Researcher: The target is putative copper-exporting P-type ATPase A, possibly just one domain of it: MAEAKIKIEGMMCGHCQKSVTEAISSLKGVSGVEVNLKDKQATVTYDPKKTNTDAIKAAIVKAGYKA

The starting binder is an antibody Fv: VH: QVQLQESGPGLVKPSETLSLTCTVSGGPVLVKYALSGWIRQPPGKGLEWIGSIDSRLRPDYNPSLKSRVTISVDTSKNQFSLKMNSMTAADTAVYYCARGVVLYGEEDPSEEIFAAAYWGQGTLVTVSS VL: QSALTQPPSVSGAPGQRVAISCTGSSALLGSDTYLHWYQQLPRTAPKLLIYGNSNRPSGVPDRFSGSQSGTSASLVITGLQPEDEADYFCQSVDTNTGDEVFGTGTKVTVL

Backbone model:
């Protein structure tokens, strides 16, 4: 398992957190997402054989945020 | 200056659907990074978040109310709305619409902080036969 | 479900200092989320009083101040005035769920 810390512009509220978490969690290989709303950061736990940070960032962008 | 005003019936019969509308003036109803939301307050009690909707029309609802709540937007009228099914006496409350926006730190203007800065005046909804 | 707990009431004489506590889990009060305070004057809508733990919106007097440490936050009113008689609510986001949570509310009485 690997861990990525990703800065996410626009993730400032509970609604934003839910949208981002849903987008990241829908990727195969993601096992955990933890959010810090002050730092605008998600900590993502994932299987690097199934996904990578570029795919995680692409999912965040598709959800309407910058990563 | 953004202003919010609730409208709708003040009396709803048990089991019927509440329908409330919030009219936004002084700016568009949909703004990136802003949320349009509903909060209620039973008489003499605290505030309860009902739900919100973002500029991409994605709703987010309080889990305890989710099965009977719908929030929607009508951009042509610059309004957003609340529907709540199966009303009971426990749903008697003042209903507020509110807008969450990005604010900036007093001492660090680069610090972005989201809060509900705009509120309507509230409308009392009584559930009675 | 997580809760933000406040004392039901506090009171003080004009000119005195009162403090309102807001306590909850680390998901509601901690380094991961901001806490806000709302003032609700009798029969009016809530008004944002303090945002992001300690910031004051324009028009809020500096006798209102907020702070947060650990799993506790505090709203302090110095130089208490009769117009401060109101209900006060803290509010944050539960970072485990993303849900918006209001505190239980505190009535401030000016003696």
């Amino acid at each position: 398992m690997a861990e990525a810390k990703i800065k996410i512009e626009g993730m400032m509220c509970g609604h934003c957190q839910k949208s981002v978490t849903e987008a990241i969690s829908s990727l195969k290989g993601v096992s955990g997402v933890e959010v810090n709303l002050k730092d605008k950061q998600a900590t993502v736990t994932y299987d690097p054989k199934k996904t990578n940070t570029d795919a995680i960032k692409a999912a965040i962008v598709k959800a309407g945020y910058k990563a | 200056q953004v202003q919010l005003q609730e409208s709708g019936p003040g009396l709803v019969k048990p089991s019927e659907t509440l329908s409330l509308t919030c009219t936004v003036s002084g700016g568009p109803v949909l703004v990136k990074y802003a949320l349009s939301g509903w909060i209620r307050q039973p008489p003499g009690k605290g505030l309860e978040w009902i739900g919100s909707i973002d500029s991409r029309l994605r709703p987010d609802y309080n889990p305890s109310l989710k099965s009977r709540v719908t929030i929607s937007v009508d951009t042509s009228k610059n309004q957003f709305s609340l529907k709540m099914n199966s009303m009971t006496a426990a749903d008697t409350a003042v209903y507020y619409c509110a807008r969450g926006v990005v604010l900036y730190g007093e001492e660090d203007p680069s610090e972005e902080i989201f809060a509900a800065a705009y509120w309507g005046q509230g409308t009392l909804v009584t559930v009675s036969s | 479900q997580s809760a933000l707990t406040q004392p039901p009431s506090v009171s003080g004489a004009p000119g005195q200092r009162v403090a309102i506590s807001c306590t909850g889990s680390s998901a509601l009060l901690g380094s991961d989320t901001y806490l806000h305070w709302y003032q609700q004057l009798p029969r009016t809508a809530p008004k944002l009083l303090i945002y992001g733990n300690s910031n004051r919106p324009s028009g809020v007097p500096d006798r209102f101040s907020g702070s947060q440490s650990g799993t506790s936050a505090s709203l302090v009113i110095t130089g208490l005035q009769p117009e401060d008689e109101a209900d006060y609510f803290c509010q944050s986001v539960d970072t485990n769920t993303g849900d918006e949570v209001f505190g239980t509310g505190t009535k401030v009485t000016v003696l």

Where does it sit?

Modeller: On a site comprising the target's Met12 and Cys13, a helix bearing Gly14, His15, Gln17 and Lys18, the stretch from Asn36 to Lys38, and the region around Lys62 and Ala63. All structures and outcomes here are computed, not measured by experiment. Numbering is sequential along each chain. Binder residues carry VH or VL, and unlabelled residues are the target's. The baseline is the best design so far, initially the starting one.

Researcher: Are VH S52Y and VL S31D predicted to disrupt association?

Modeller: No, it is about unaffected, so the baseline stays. VH Ser52 in CDR-H2 only grazes His15, and tyrosine finds no steady partner. VL position 31 in CDR-L1 remains at the fringe of Asn36 and Lys38. Neither appears to contribute much.

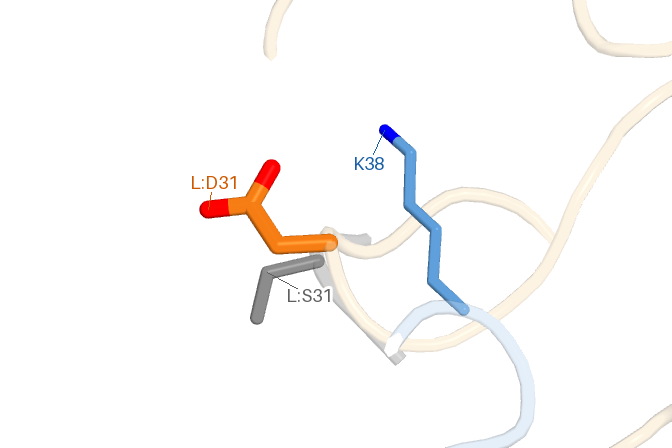
VL S31D near Lys38, with the old side chain gray, the new one orange and target residues blue. These views use one predicted model apiece and draw its polar contacts as dashes; the text follows the consensus of the predictions, so the two can differ.

Researcher: Where does VH E112N with VL G98K stand against the baseline?

Modeller: Far behind, with no reliable pose predicted. The pair removes a CDR-H3 salt bridge to Lys40 and puts a long, positive side chain in CDR-L3, where glycine lies close to Lys18. Either could be responsible.

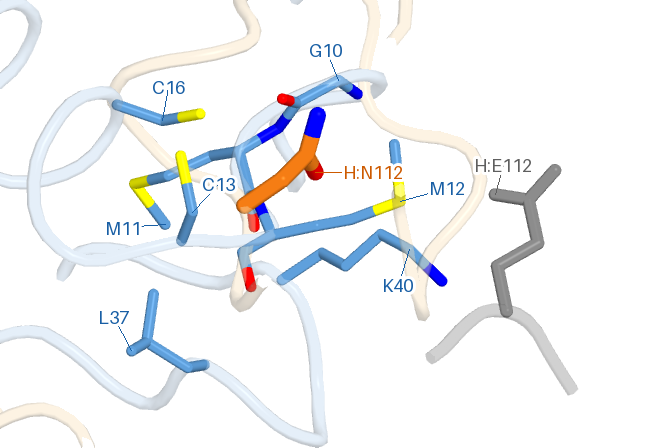
VH E112N laid onto the earlier pose, near Met12, Cys13 and Lys40.

Researcher: What is the expected impact of VH Y33N and VL D94E on binding strength?

Modeller: It decreases in the model. VH Tyr33 in CDR-H1 covers Gly10 and Met12, whereas the smaller asparagine reaches only Met12. VL position 94 still just brushes Gln17. The VH Glu112 salt bridge to Lys40 also goes, so the cost may be partly indirect.

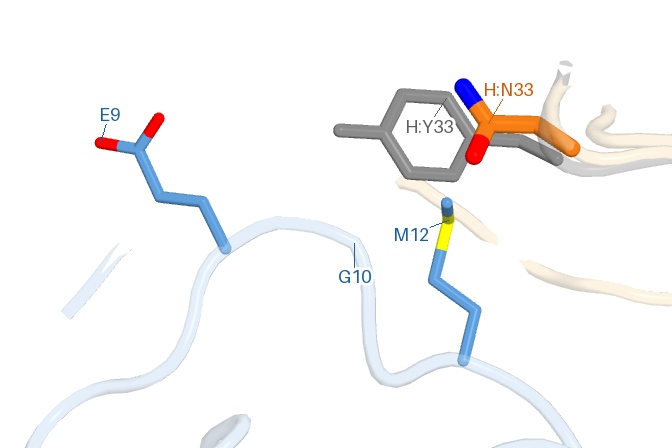
VH Y33N beside Gly10 and Met12.

Researcher: Your verdict on VL S31D with VL G98P: tighter, looser or the same?

Modeller: Much looser by prediction, and the pose is uncertain. Since VL S31D is tolerated in the first design, suspicion falls on proline. VL Gly98 lies against the helix from Gly14 to Lys18, where its small size or flexible backbone may matter.

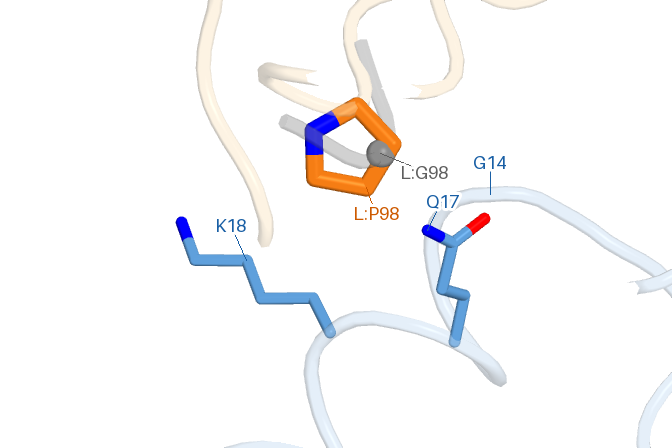
VL G98P beside Gly14, Gln17 and Lys18.

Researcher: Do VH V31R, VL G30D and VL T33D disrupt association?

Modeller: No, predicted association is promoted, and this becomes the baseline. VL Gly30 offers Lys38 a backbone hydrogen bond; aspartate instead rests against that lysine, a plausible charge match. VH Arg31 and VL Asp33 have no lasting contacts. VL Tyr34 gains Met12 and Leu37, while VH Tyr33 leaves Gly10 and Met12. With the interface shifting, no single mutation earns the credit.

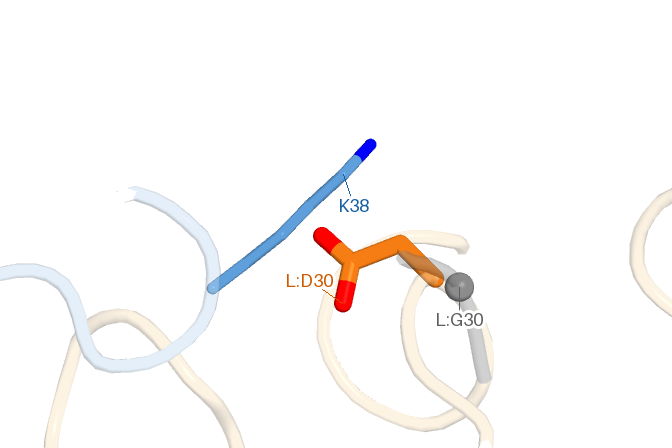
VL G30D near Lys38, with the old binder laid onto the new pose.

Researcher: How does the design with VH S52R, R56L and P59G compare with the new baseline?

Modeller: It is predicted to fall far behind. VH Arg52 meets His15 but brings positive charge near Lys18. VH Leu56 loses the arginine's hydrogen bond to the Lys62 backbone, and VH position 59 stays marginal. Repulsion and the missing bond are both plausible causes.

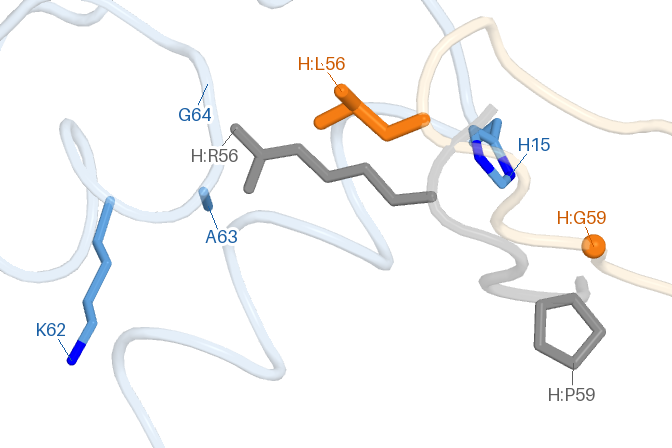
VH R56L and P59G with His15, Lys62, Ala63 and Gly64.

Researcher: What do VH R58F and VL T97S do to modelled binding strength?

Modeller: It drops sharply. VH Phe58 keeps the backbone hydrogen bond to His15 and lies against His15, Lys18 and Ser19, but lacks the arginine's bond to the Ala63 backbone. VL position 97 is peripheral either way. The added ring contact seems not to make up for polar anchoring.

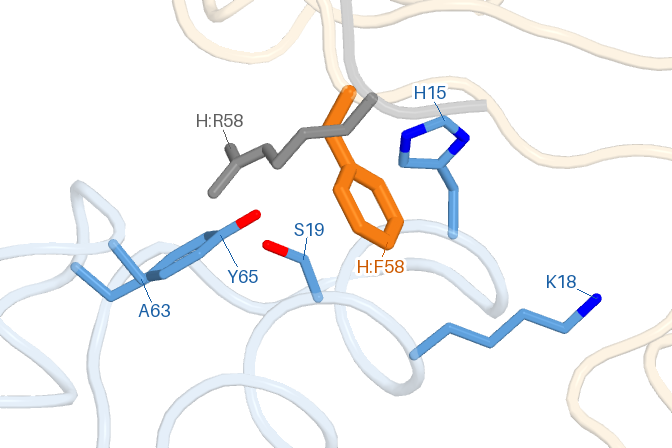
VH R58F among His15, Lys18, Ser19 and Ala63.

Researcher: Tighter, looser or the same with VH S52G and VL Y34F?

Modeller: Tighter, as computed, and both are carried forward. VL Phe34 gives up tyrosine's hydrogen bond to the Leu37 backbone but still nestles against Met12 and Leu37, nonpolar partners that suit a plain ring. VH Gly52 makes no steady contact, while VH Asp60 gains a hydrogen bond to His15. Either mutation could supply the benefit.

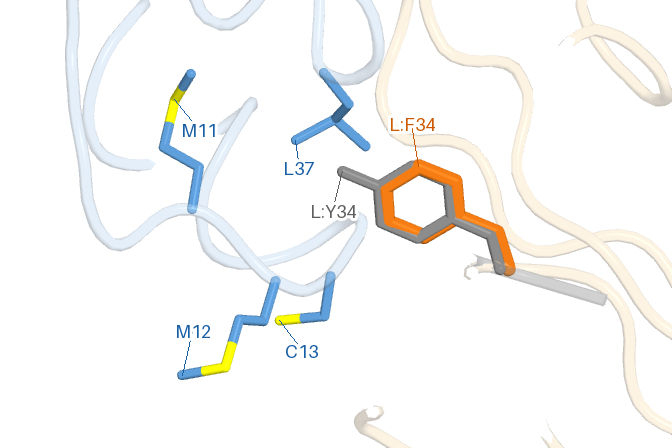
VL Y34F with Met12, Cys13 and Leu37.

Researcher: Is association disrupted by VH E112D and VL F34W?

Modeller: Yes, severely in the prediction. VH Asp112 gains packing on Met12 and a salt bridge to Lys40, but VL Trp34 leaves Met12 and Leu37 for Lys38. The larger ring may not fit that nonpolar patch. VH Arg56 also loses its bond to Lys62.

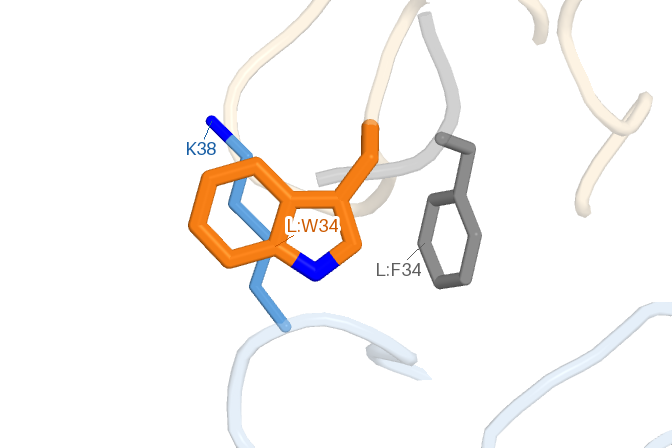
VL F34W near Lys38, with the old binder laid onto the new pose.

Researcher: Where do VH R56K and VH F114L place the design?

Modeller: Behind the baseline in predicted binding. VH Lys56 keeps the charge but not the hydrogen bond to the Lys62 backbone, suggesting that arginine's reach and geometry count. In CDR-H3, phenylalanine spans Met12 and Cys13, while leucine touches only Met12.

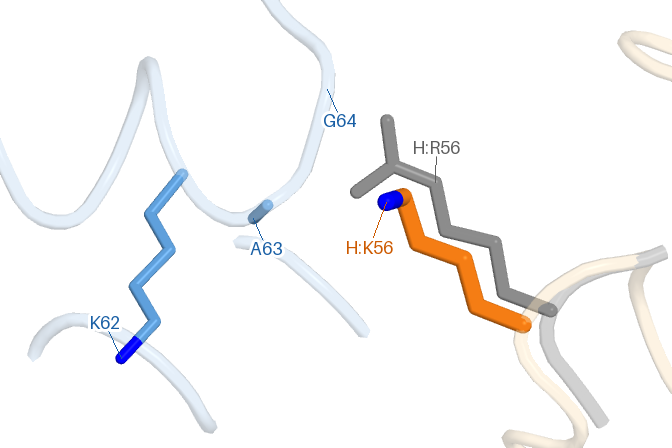
VH R56K near Lys62, Ala63 and Gly64.

Researcher: How do VH P28S and VH D60S affect binding strength?

Modeller: It is predicted to increase, making this the baseline. VH position 28 has no steady target contact before or after. VH Ser60 retains the hydrogen bond to His15 and the packing on His15 and Lys18, but gives up aspartate's salt bridge to Lys18. That lysine gains a bond to the VL Thr97 backbone, which may compensate, though the contacts do not fully explain the gain.

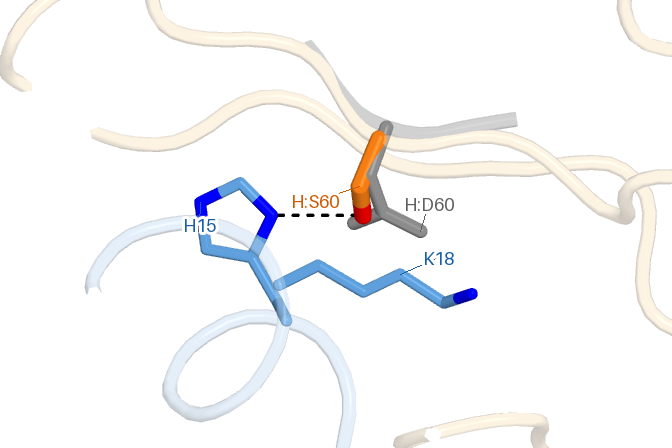
VH D60S beside His15 and Lys18.

Researcher: What is the verdict on VH Y61V with VL N96P?

Modeller: Far looser in the model. VH position 61 only skims Lys18 in both forms. VL Asn96, however, hydrogen-bonds to Asn36 and, through its backbone, to Gln17. Proline makes neither bond, and the backbone bonds from VL Thr97 and VL Gly98 vanish too, suggesting a distorted CDR-L3.

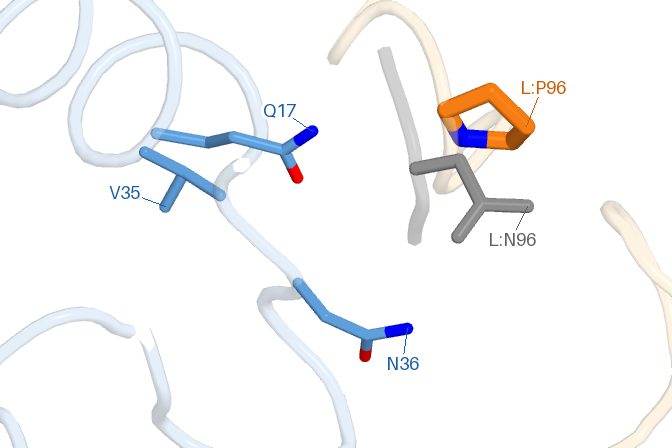
VL N96P near Gln17, Val35 and Asn36.

Researcher: Do VL T95W and VL T97Y disrupt association?

Modeller: Yes, predicted association suffers greatly, and no dependable pose emerges. In the baseline, VL Thr95 pairs backbone to backbone with Leu37 and sits against Leu37 and Lys38, while the VL Thr97 backbone bonds to Lys18. Two bulky rings probably crowd this close approach.

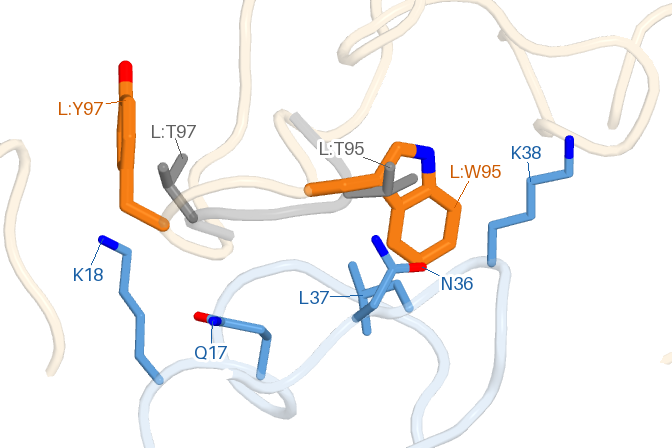
VL T95W and T97Y laid onto the earlier pose, near Gln17, Lys18, Leu37 and Lys38.

Researcher: Where does the design with VH S60N, VL F34P and VL N96H stand?

Modeller: Far behind the baseline, by prediction. VH Asn60 adds hydrogen bonds to Ser19 and the His15 backbone. But VL Pro34 abandons Met12 and Leu37, and VL His96 keeps the Gln17 bond while losing Asn36. The VL losses may outweigh the new polar contacts.

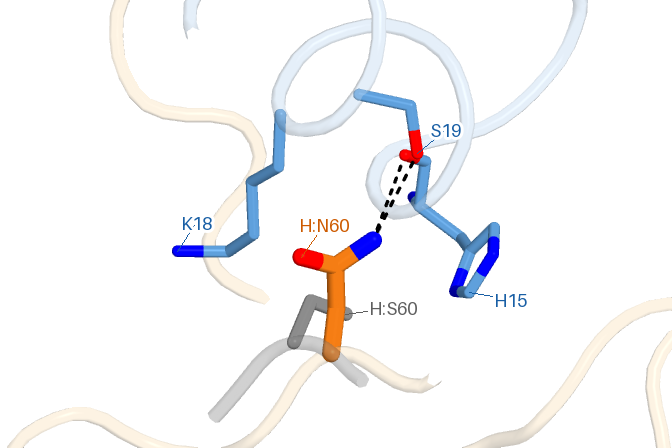
VH S60N with His15, Lys18 and Ser19.

Researcher: What is the impact of VH D54E and VH P59K?

Modeller: Computed binding strength falls steeply. The longer VH Glu54 still touches His15 but loses aspartate's hydrogen bond to it. VH Lys59, like proline, hardly meets the target, yet neighbouring VH Arg58 loses its bonds to His15 and Ala63. Proline may help hold CDR-H2 in shape.

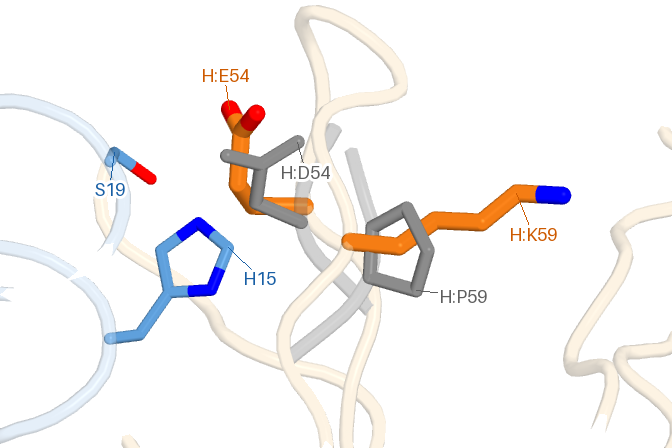
VH D54E and P59K near His15 and Ser19.

Researcher: And the verdict on VH L35V, VL F34Y and VL V93I?

Modeller: Much looser, the model predicts. VH Val35 still contacts His15, but VL position 93 moves from Leu37 to Cys13 and Gly14, and VL Tyr34 loses the phenylalanine's hold on Met12 and Leu37. Tyrosine reaches both in an earlier baseline, so its hydroxyl alone is an unlikely explanation; the surrounding mutations may matter.

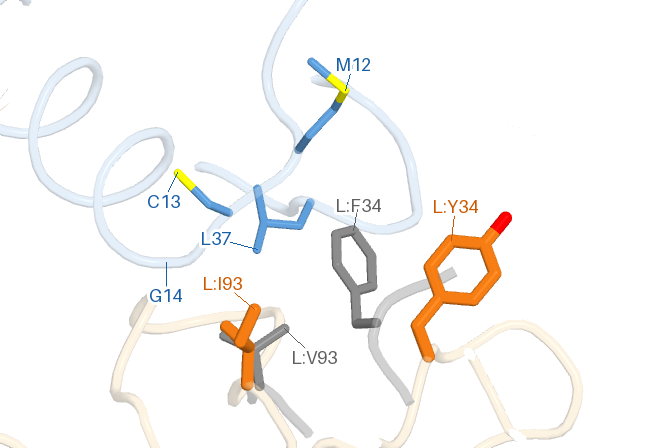
VL F34Y and V93I with Met12, Cys13, Gly14 and Leu37.

Researcher: Do VH L35A and VH F114Y disrupt association?

Modeller: Yes, it is predicted to weaken. VH Tyr114 preserves the ring contacts with Met12 and Cys13, but VH Ala35 appears too short to replace leucine against His15. The bonds from VH Arg56 to Lys62 and from VL Glu100 to Gly14 also disappear.

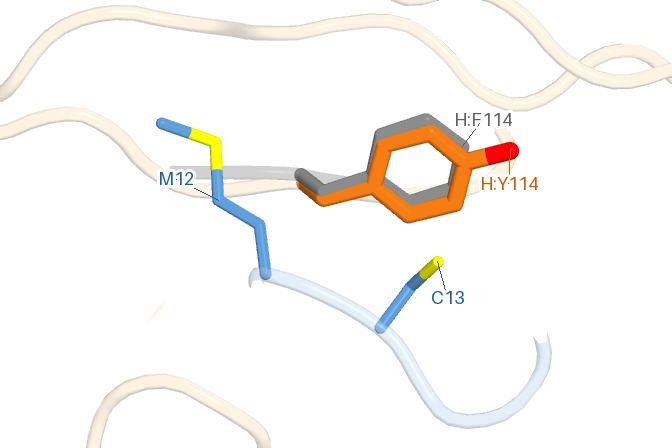
VH F114Y beside Met12 and Cys13.

Researcher: Which design is best overall?

Modeller: The one carrying VH P28S, V31R, S52G and D60S with VL G30D, T33D and Y34F. It is predicted to bind far better than the start, with a confidently modelled interface.

Its sequence is: VH: QVQLQESGPGLVKPSETLSLTCTVSGGSVLRKYALSGWIRQPPGKGLEWIGGIDSRLRPSYNPSLKSRVTISVDTSKNQFSLKMNSMTAADTAVYYCARGVVLYGEEDPSEEIFAAAYWGQGTLVTVSS VL: QSALTQPPSVSGAPGQRVAISCTGSSALLDSDDFLHWYQQLPRTAPKLLIYGNSNRPSGVPDRFSGSQSGTSASLVITGLQPEDEADYFCQSVDTNTGDEVFGTGTKVTVL

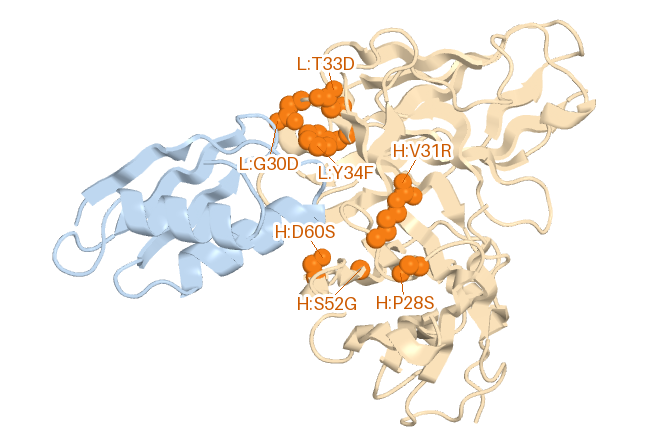
The final complex, target pale blue and binder pale orange, with side chains that differ from the start as orange spheres.

Researcher: What does this target want from a binder?

Modeller: The predictions favor nonpolar cover for Met12, Cys13 and Leu37, with phenylalanines at VH 114 and VL 34, supported by VH Val102 and VL Val93. Around His15 they favor VH Leu35 for packing and short hydrogen-bonding side chains, VH Asp54 and VH Ser60. Arginines at VH 56 and 58 reach the backbone of Lys62 and Ala63.

They also favor a compact CDR-L3, where VL Thr95, Asn96, Thr97 and Gly98 make backbone bonds to Leu37, Gln17 and Lys18. Acidic residues sit beside the target's lysines, VL Asp99 at Lys18 and VL Asp30 at Lys38, although an extra salt bridge is no guarantee of improvement.

Since the mutations come in groups, these preferences are inferences. The predictions argue against bulk or proline in the CDR-L3 tip, added positive charge near Lys18, replacing either CDR-H2 arginine, and changes that pull the VL 34 ring away from Met12 and Leu37.